The target is holo-[acyl-carrier-protein] synthase from unclassified Gammaproteobacteria.

Target sequence: MVIKGVGIDLVENKRIKRLYDTYGLKFASKILGTAELNEFNKSNDKIGYLSKRFASKEALSKAIGIGLYREGLSPKLIEITHNDNGKPYFKENAILKNVMKKYLVNSFSLSISDTSDYSTAVVISE

Starting minibinder: SSELKRLIKAVDKSSEGLLFEVVMAVLIFFDENKGKDPEAIRDLIRALSESPNEEFRRVAEVLKKEQ

All structures here are computed, and every verdict on binding comes from a predicted interface, not a measurement.

## Step 1: Positions 24, 32, 54 and 58

What happens when the binder takes M24L, E32Q, E54A and R58E together? The modelled interface deteriorates relative to the parent, the best design so far. The changes branch a hydrophobic side chain and neutralize an acid in helix 2, while removing an acid and reversing a positive charge in helix 4. Neither design docks convincingly, so contacts cannot explain the loss.

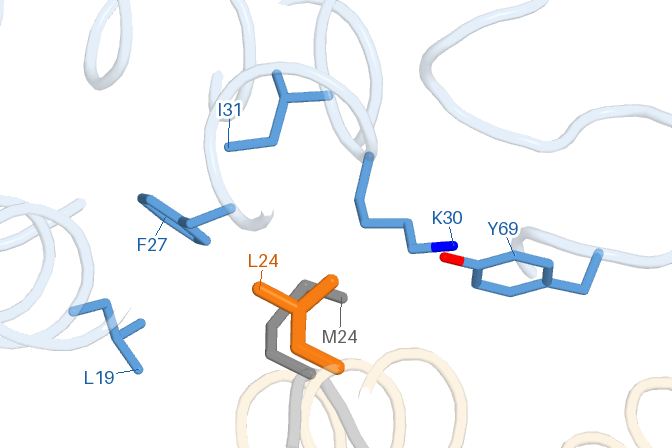
M24L near target L19, F27, K30, I31 and Y69, with the old side chain gray, the new one orange and target residues blue. The close-ups each come from a single predicted structure, whose polar contacts are dashed; the text follows the consensus of the predictions, so the two can differ.

## Step 2: Position 28

How does I28M fare alone? It brings a predicted loss. Methionine keeps this helix 2 position hydrophobic but is more flexible than isoleucine. With no reliable placement for either design, the cause stays open.

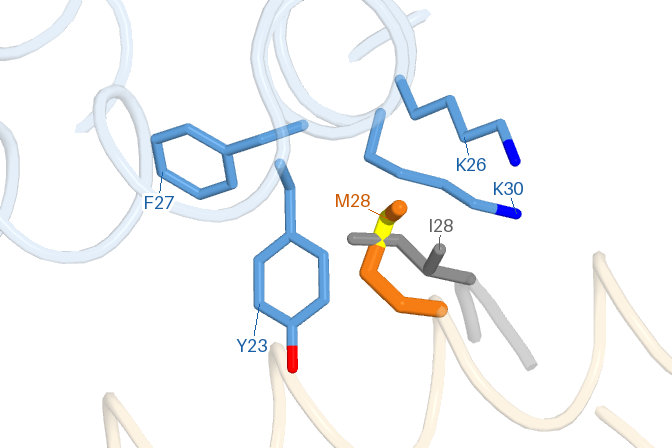
I28M beside target Y23, K26, F27 and K30.

## Step 3: Positions 21, 28, 32 and 58

What comes of E21P, I28L, E32A and R58H? The modelled interface gets worse. Helix 2 loses two acids and receives a proline, which could disturb its backbone hydrogen bonding. The binder's position remains uncertain, and no single change can be blamed.

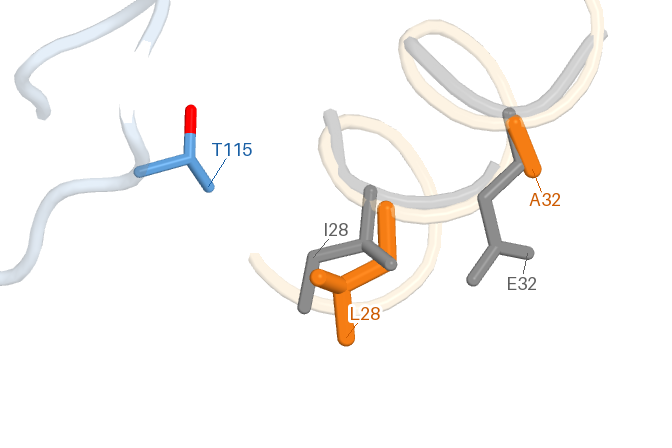
I28L and E32A with target T115, the old binder overlaid on the new pose.

## Step 4: Positions 21, 27, 32 and 58

What do E21Y, L27F, E32L and R58N do? Together they give a predicted loss. Helix 2 becomes greasier and helix 4 loses a positive charge, yet no dependable binding arrangement emerges.

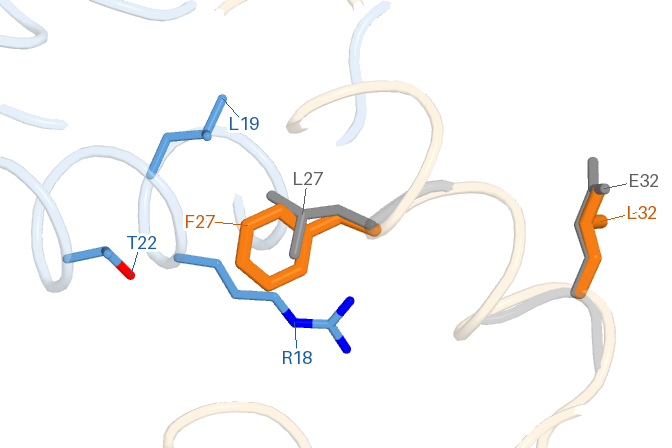
L27F and E32L with target R18, L19 and T22, the old binder overlaid on the new pose.

## Step 5: Position 27

What about L27F by itself? The prediction is essentially unchanged, and the parent stays. An aromatic ring replaces leucine in helix 2 without settling the binder on the target. This suggests that the previous loss involves the accompanying changes.

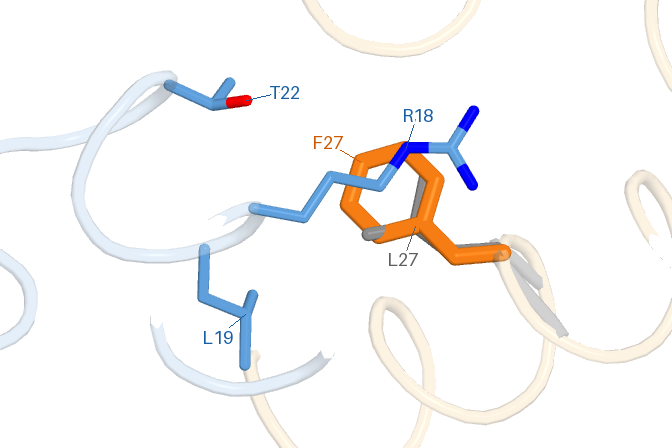
L27F with target R18, L19 and T22, the old binder overlaid on the new pose.

## Step 6: Positions 25, 27, 31 and 58

How does the binder respond to A25F, L27W, D31S and R58Y? Its modelled interface deteriorates. Three aromatic rings arrive across helices 2 and 4, and an acid becomes a small hydroxyl side chain. Docking is again too uncertain to supply a reason.

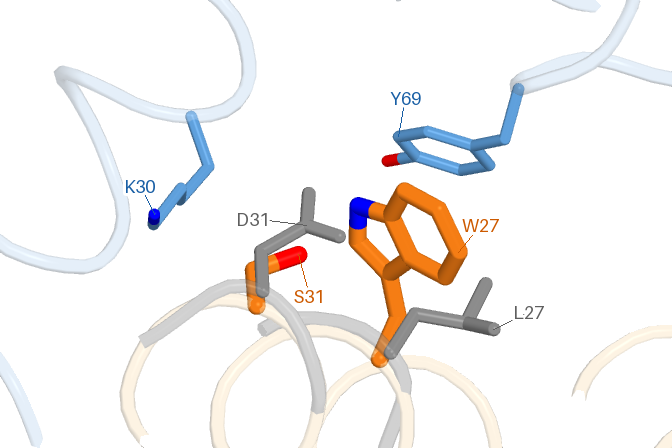
L27W and D31S with target K30 and Y69, the old binder overlaid on the new pose.

## Step 7: Position 31

What does D31S do alone? The result is a predicted loss. Serine can still form hydrogen bonds from helix 2, but lacks aspartate's charge. Without trustworthy contacts, it is unclear whether that charge matters here.

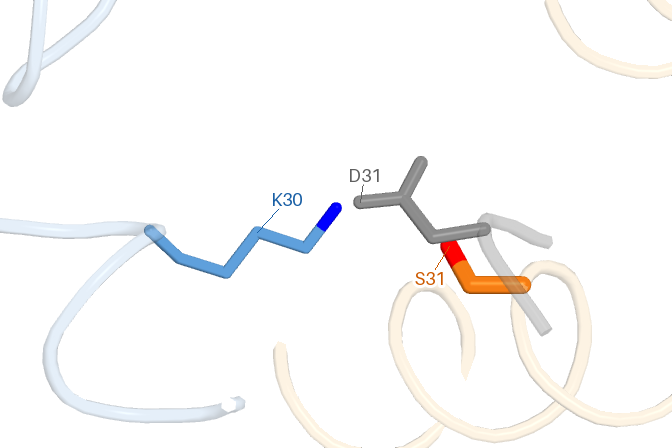
D31S beside target K30.

## Step 8: Positions 20 and 21

What follows from F20T and E21R? The modelled interface worsens. Helix 2 gives up a large hydrophobic ring and reverses the charge next to it. Either could be costly, but neither design has a secure placement from which to judge.

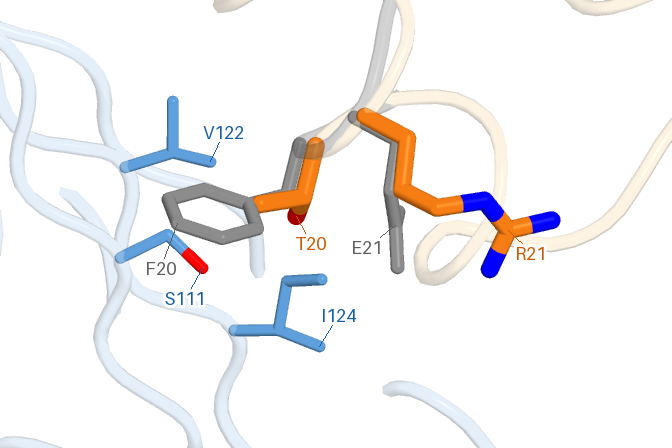
F20T and E21R with target S111, V122 and I124, the old binder overlaid on the new pose.

## Step 9: Position 58

What is the effect of R58A? It produces a large predicted gain and becomes the parent. The binder now docks convincingly, with A58 in helix 4 resting against Y69 and R70 in a target loop.

Arginine here would plausibly crowd that loop and repel the target's R70, whereas alanine's methyl group allows a close approach. Glutamate, histidine, asparagine and tyrosine all appear here in losing combinations. That is consistent with a need for small size, although their companion changes cloud the comparison.

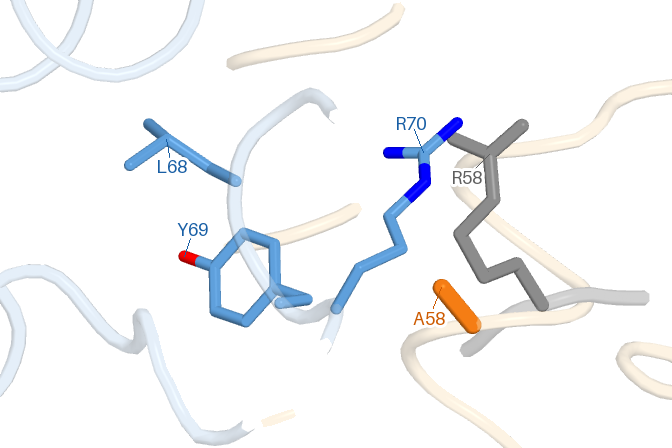
R58A beside target L68, Y69 and R70.

## Step 10: Positions 32 and 55

How do E32D and E55R fare together? The modelled interface improves, and both are carried forward. In helix 2, the shorter D32 preserves the salt bridge to target K26. In helix 4, R55 lies against target Y69 as the glutamate did, and adds a salt bridge to target E58. This new charge pair is the likelier source of the gain, though neither change is tested alone.

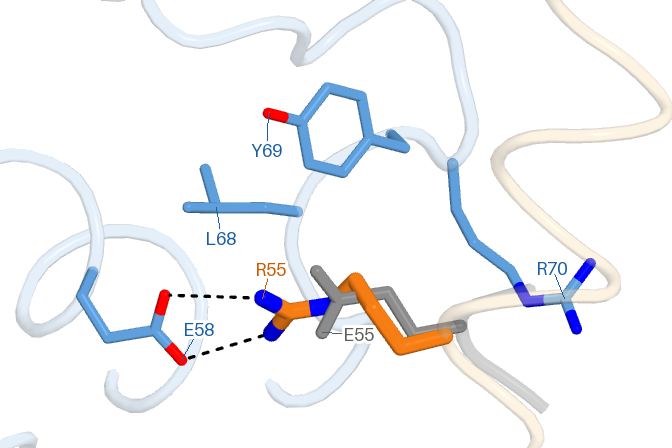
E55R with target E58, L68, Y69 and R70.

## Step 11: Positions 23 and 50

What do V23T and E50A bring? The modelled interface holds level, and neither is kept. Threonine is shaped much like valine and maintains helix 2's contact with target Y69. Position 50, in helix 3, has no lasting target contact either way. Binder F20 loses touch with target I31, at no evident cost.

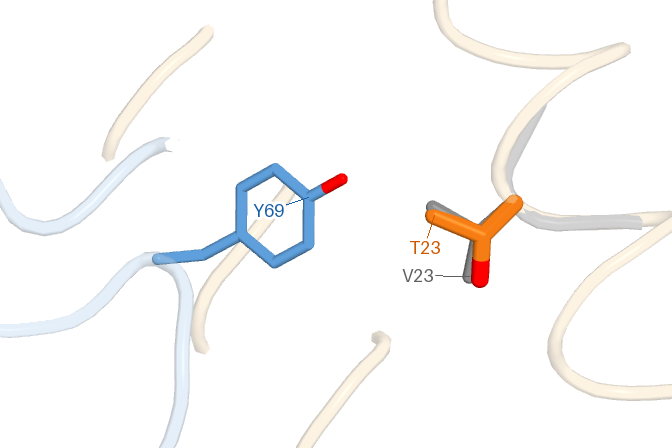
V23T beside target Y69.

## Step 12: Positions 23, 28, 57 and 62

What happens with V23I, I28W, R57D and V62A? There is a large predicted loss, and the binder no longer has a reliable placement. In the parent, V23 and V62 both touch target Y69, while I28 nestles among target Y23, K26, F27 and K30.

Tryptophan may be too bulky for that site, and resizing both valines may spoil the fit around Y69. R57D removes a positive charge near target R70, which should be favorable in principle, but any benefit is hidden in this combination.

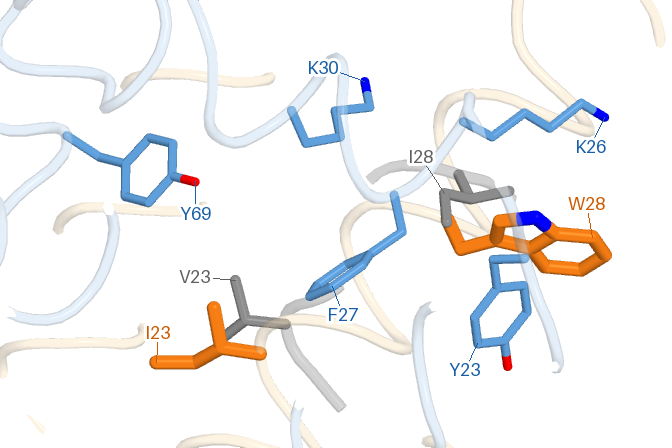
I28W and V23I with target Y23, K26, F27, K30 and Y69.

## Step 13: Positions 21 and 32

Where do E21D and D32W lead? The modelled interface deteriorates sharply. The parent's E21 forms a salt bridge with target R15 and leans on target L19, but D21 only grazes them. W32 gives up the salt bridge to target K26 and finds no stable replacement.

Binder F20 also loses target I31, binder I28 loses target K30, and binder E16 ends up near the like-charged target E58. Removing charge pairs at both ends of helix 2 probably lets it shift.

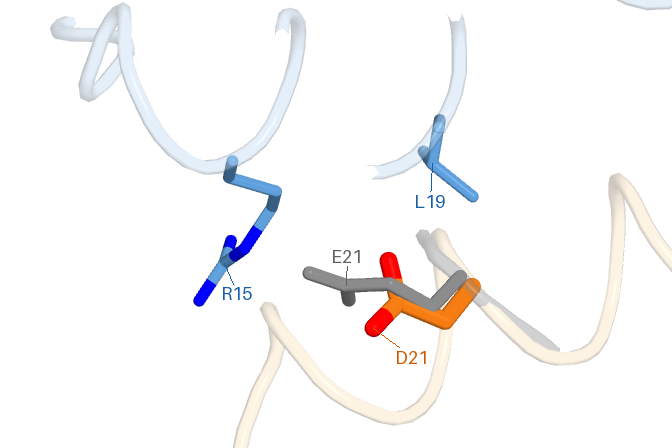
E21D beside target R15 and L19.

## Step 14: Positions 11, 38 and 43

What is the result of V11I, P38A and D43E? They yield a predicted gain and enter the parent. None of these positions, in helices 1 and 3, touches the target consistently before or after, so contacts do not explain it. Alanine and glutamate generally suit helices better than proline and aspartate, which might steady the binder's fold.

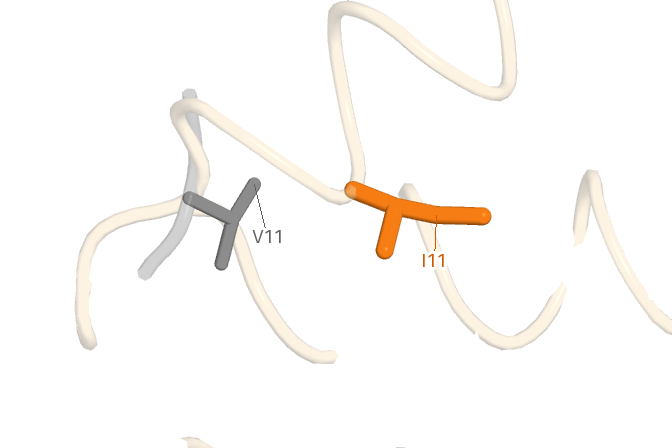
V11I, the old binder overlaid on the new pose, with no target residue close enough to draw.

## Step 15: Positions 15, 25, 31 and 42

How do S15D, A25I, D31S and R42N perform? The modelled interface improves, and all four are kept. In helix 2, I25 sits against target Y23, which alanine only brushed. S31 replaces a salt bridge to target K30 with a hydrogen bond, and binder M24 trades contact with K30 for target F54. Position 15 in a loop and position 42 in helix 3 make no persistent target contact.

Fuller hydrophobic packing is a plausible explanation, but no change is isolated. D31S alone gives a predicted loss in step 7, so here it may simply be tolerated.

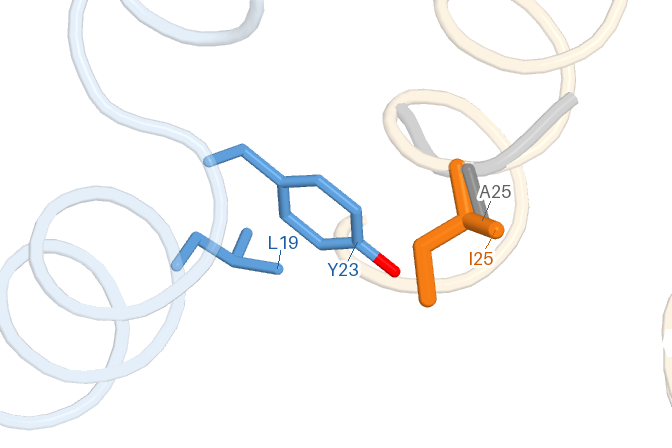
A25I beside target L19 and Y23.

## Step 16: Positions 17, 27, 32 and 62

What do G17V, L27V, D32S and V62F do to the parent? They cause a large predicted loss, and convincing docking disappears. The parent's loop residue G17 hydrogen bonds through its backbone to target R15, perhaps in a conformation that valine adopts poorly.

Shortening L27 could loosen its packing on target K30 and Y69, serine cannot keep D32's salt bridge to target K26, and phenylalanine may crowd Y69 where V62 fits. Any of these could contribute.

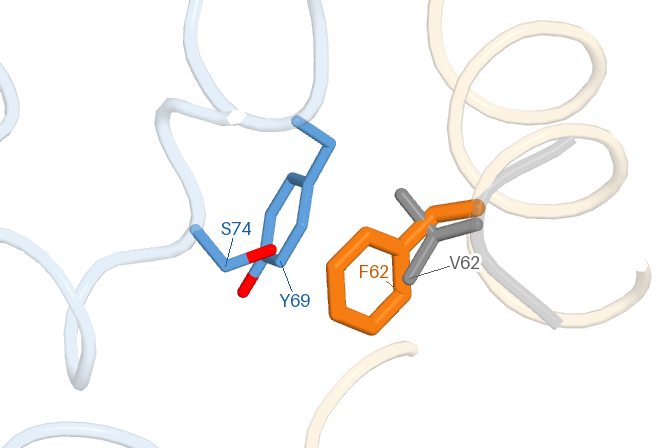
V62F with target Y69 and S74, the variant overlaid on the earlier design's pose.

## Step 17: Positions 20, 21 and 27

What is the outcome of F20Q, E21D and L27M, all in helix 2? The modelled interface becomes much worse. F20 lies among target I16, L19, F27 and F54, whereas polar Q20 retains only F54 and adds a hydrogen bond to target Y69. M27 keeps target K30 but loses Y69. Target L19 swaps contact with binder M24 for binder I25.

This time D21 preserves both the salt bridge to target R15 and the contact with L19. Suspicion therefore falls mainly on lost hydrophobic packing, especially at position 20.

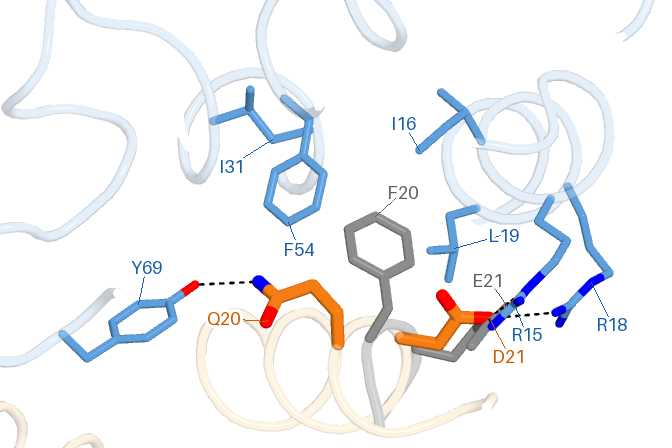
F20Q and E21D with target R15, I16, R18, L19, I31, F54 and Y69.

## Step 18: Position 59

How does V59I compare with the parent? There is no clear predicted gain or loss, so valine stays. Both side chains reach target Y69 from helix 4, and the extra carbon appears to fit without adding anything useful.

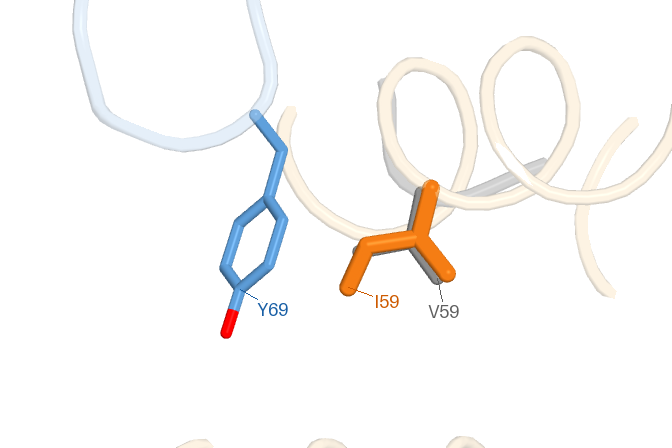
V59I beside target Y69.

## Step 19: Position 16

What does E16P do? The prediction remains about the same, and the change is not kept. Neither residue holds a contact with the target, and a loop can often accommodate proline more easily than a helix can.

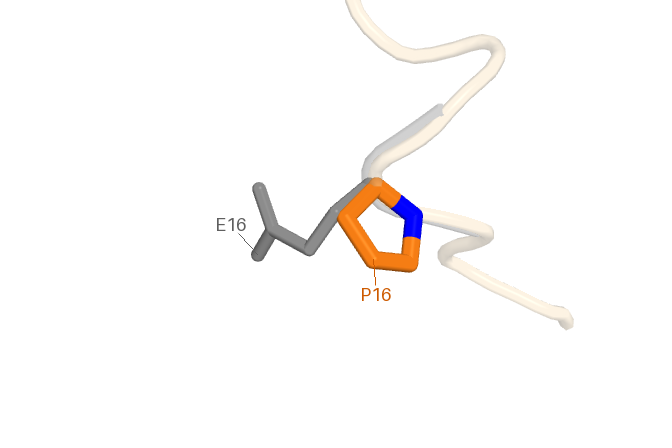
E16P, with no target residue close enough to draw.

## The resulting design

The best design is the one from step 15, with a confidently modelled interface and a large predicted gain over the start. It carries V11I, S15D, A25I, D31S, E32D, P38A, R42N, D43E, E55R and R58A.

Its sequence: SSELKRLIKAIDKSDEGLLFEVVMIVLIFFSDNKGKDAEAINELIRALSESPNERFRAVAEVLKKEQ

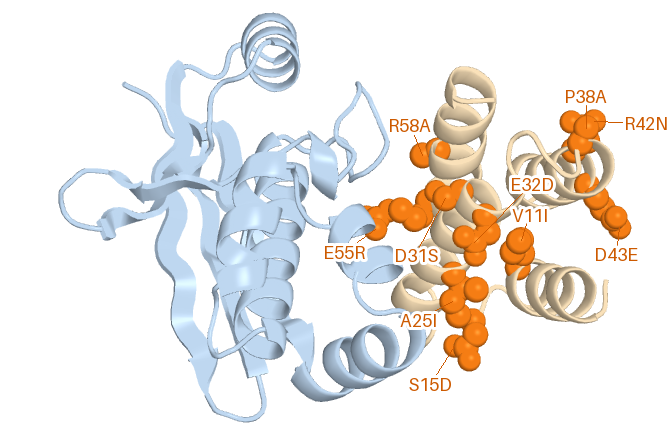
The final complex, with the target pale blue, the binder pale orange and side chains that differ from the start as orange spheres.

## What this target wants

The predictions favor a hydrophobic face on binder helix 2. F20 and M24 cover the target patch around L19, F27 and F54, while I25 and I28 meet target Y23. Polar contacts frame this face: the G17 backbone and acidic E21 engage target R15, S31 bonds to target K30, and acidic D32 pairs with target K26.

Around target Y69, they favor modest aliphatic side chains at binder V23, L27, V59 and V62, with threonine tolerated at 23 and isoleucine at 59. The clearest preference is for alanine at binder position 58, against target Y69 and R70. Nearby, binder E54 and R55 complement the charges of target R70 and E58, respectively.

The predictions argue against arginine at binder position 58. With less certainty, since these changes come in groups, they also discourage polar residues at 20, large rings at 28 or 62, valine at 17 and losing the acid at 32.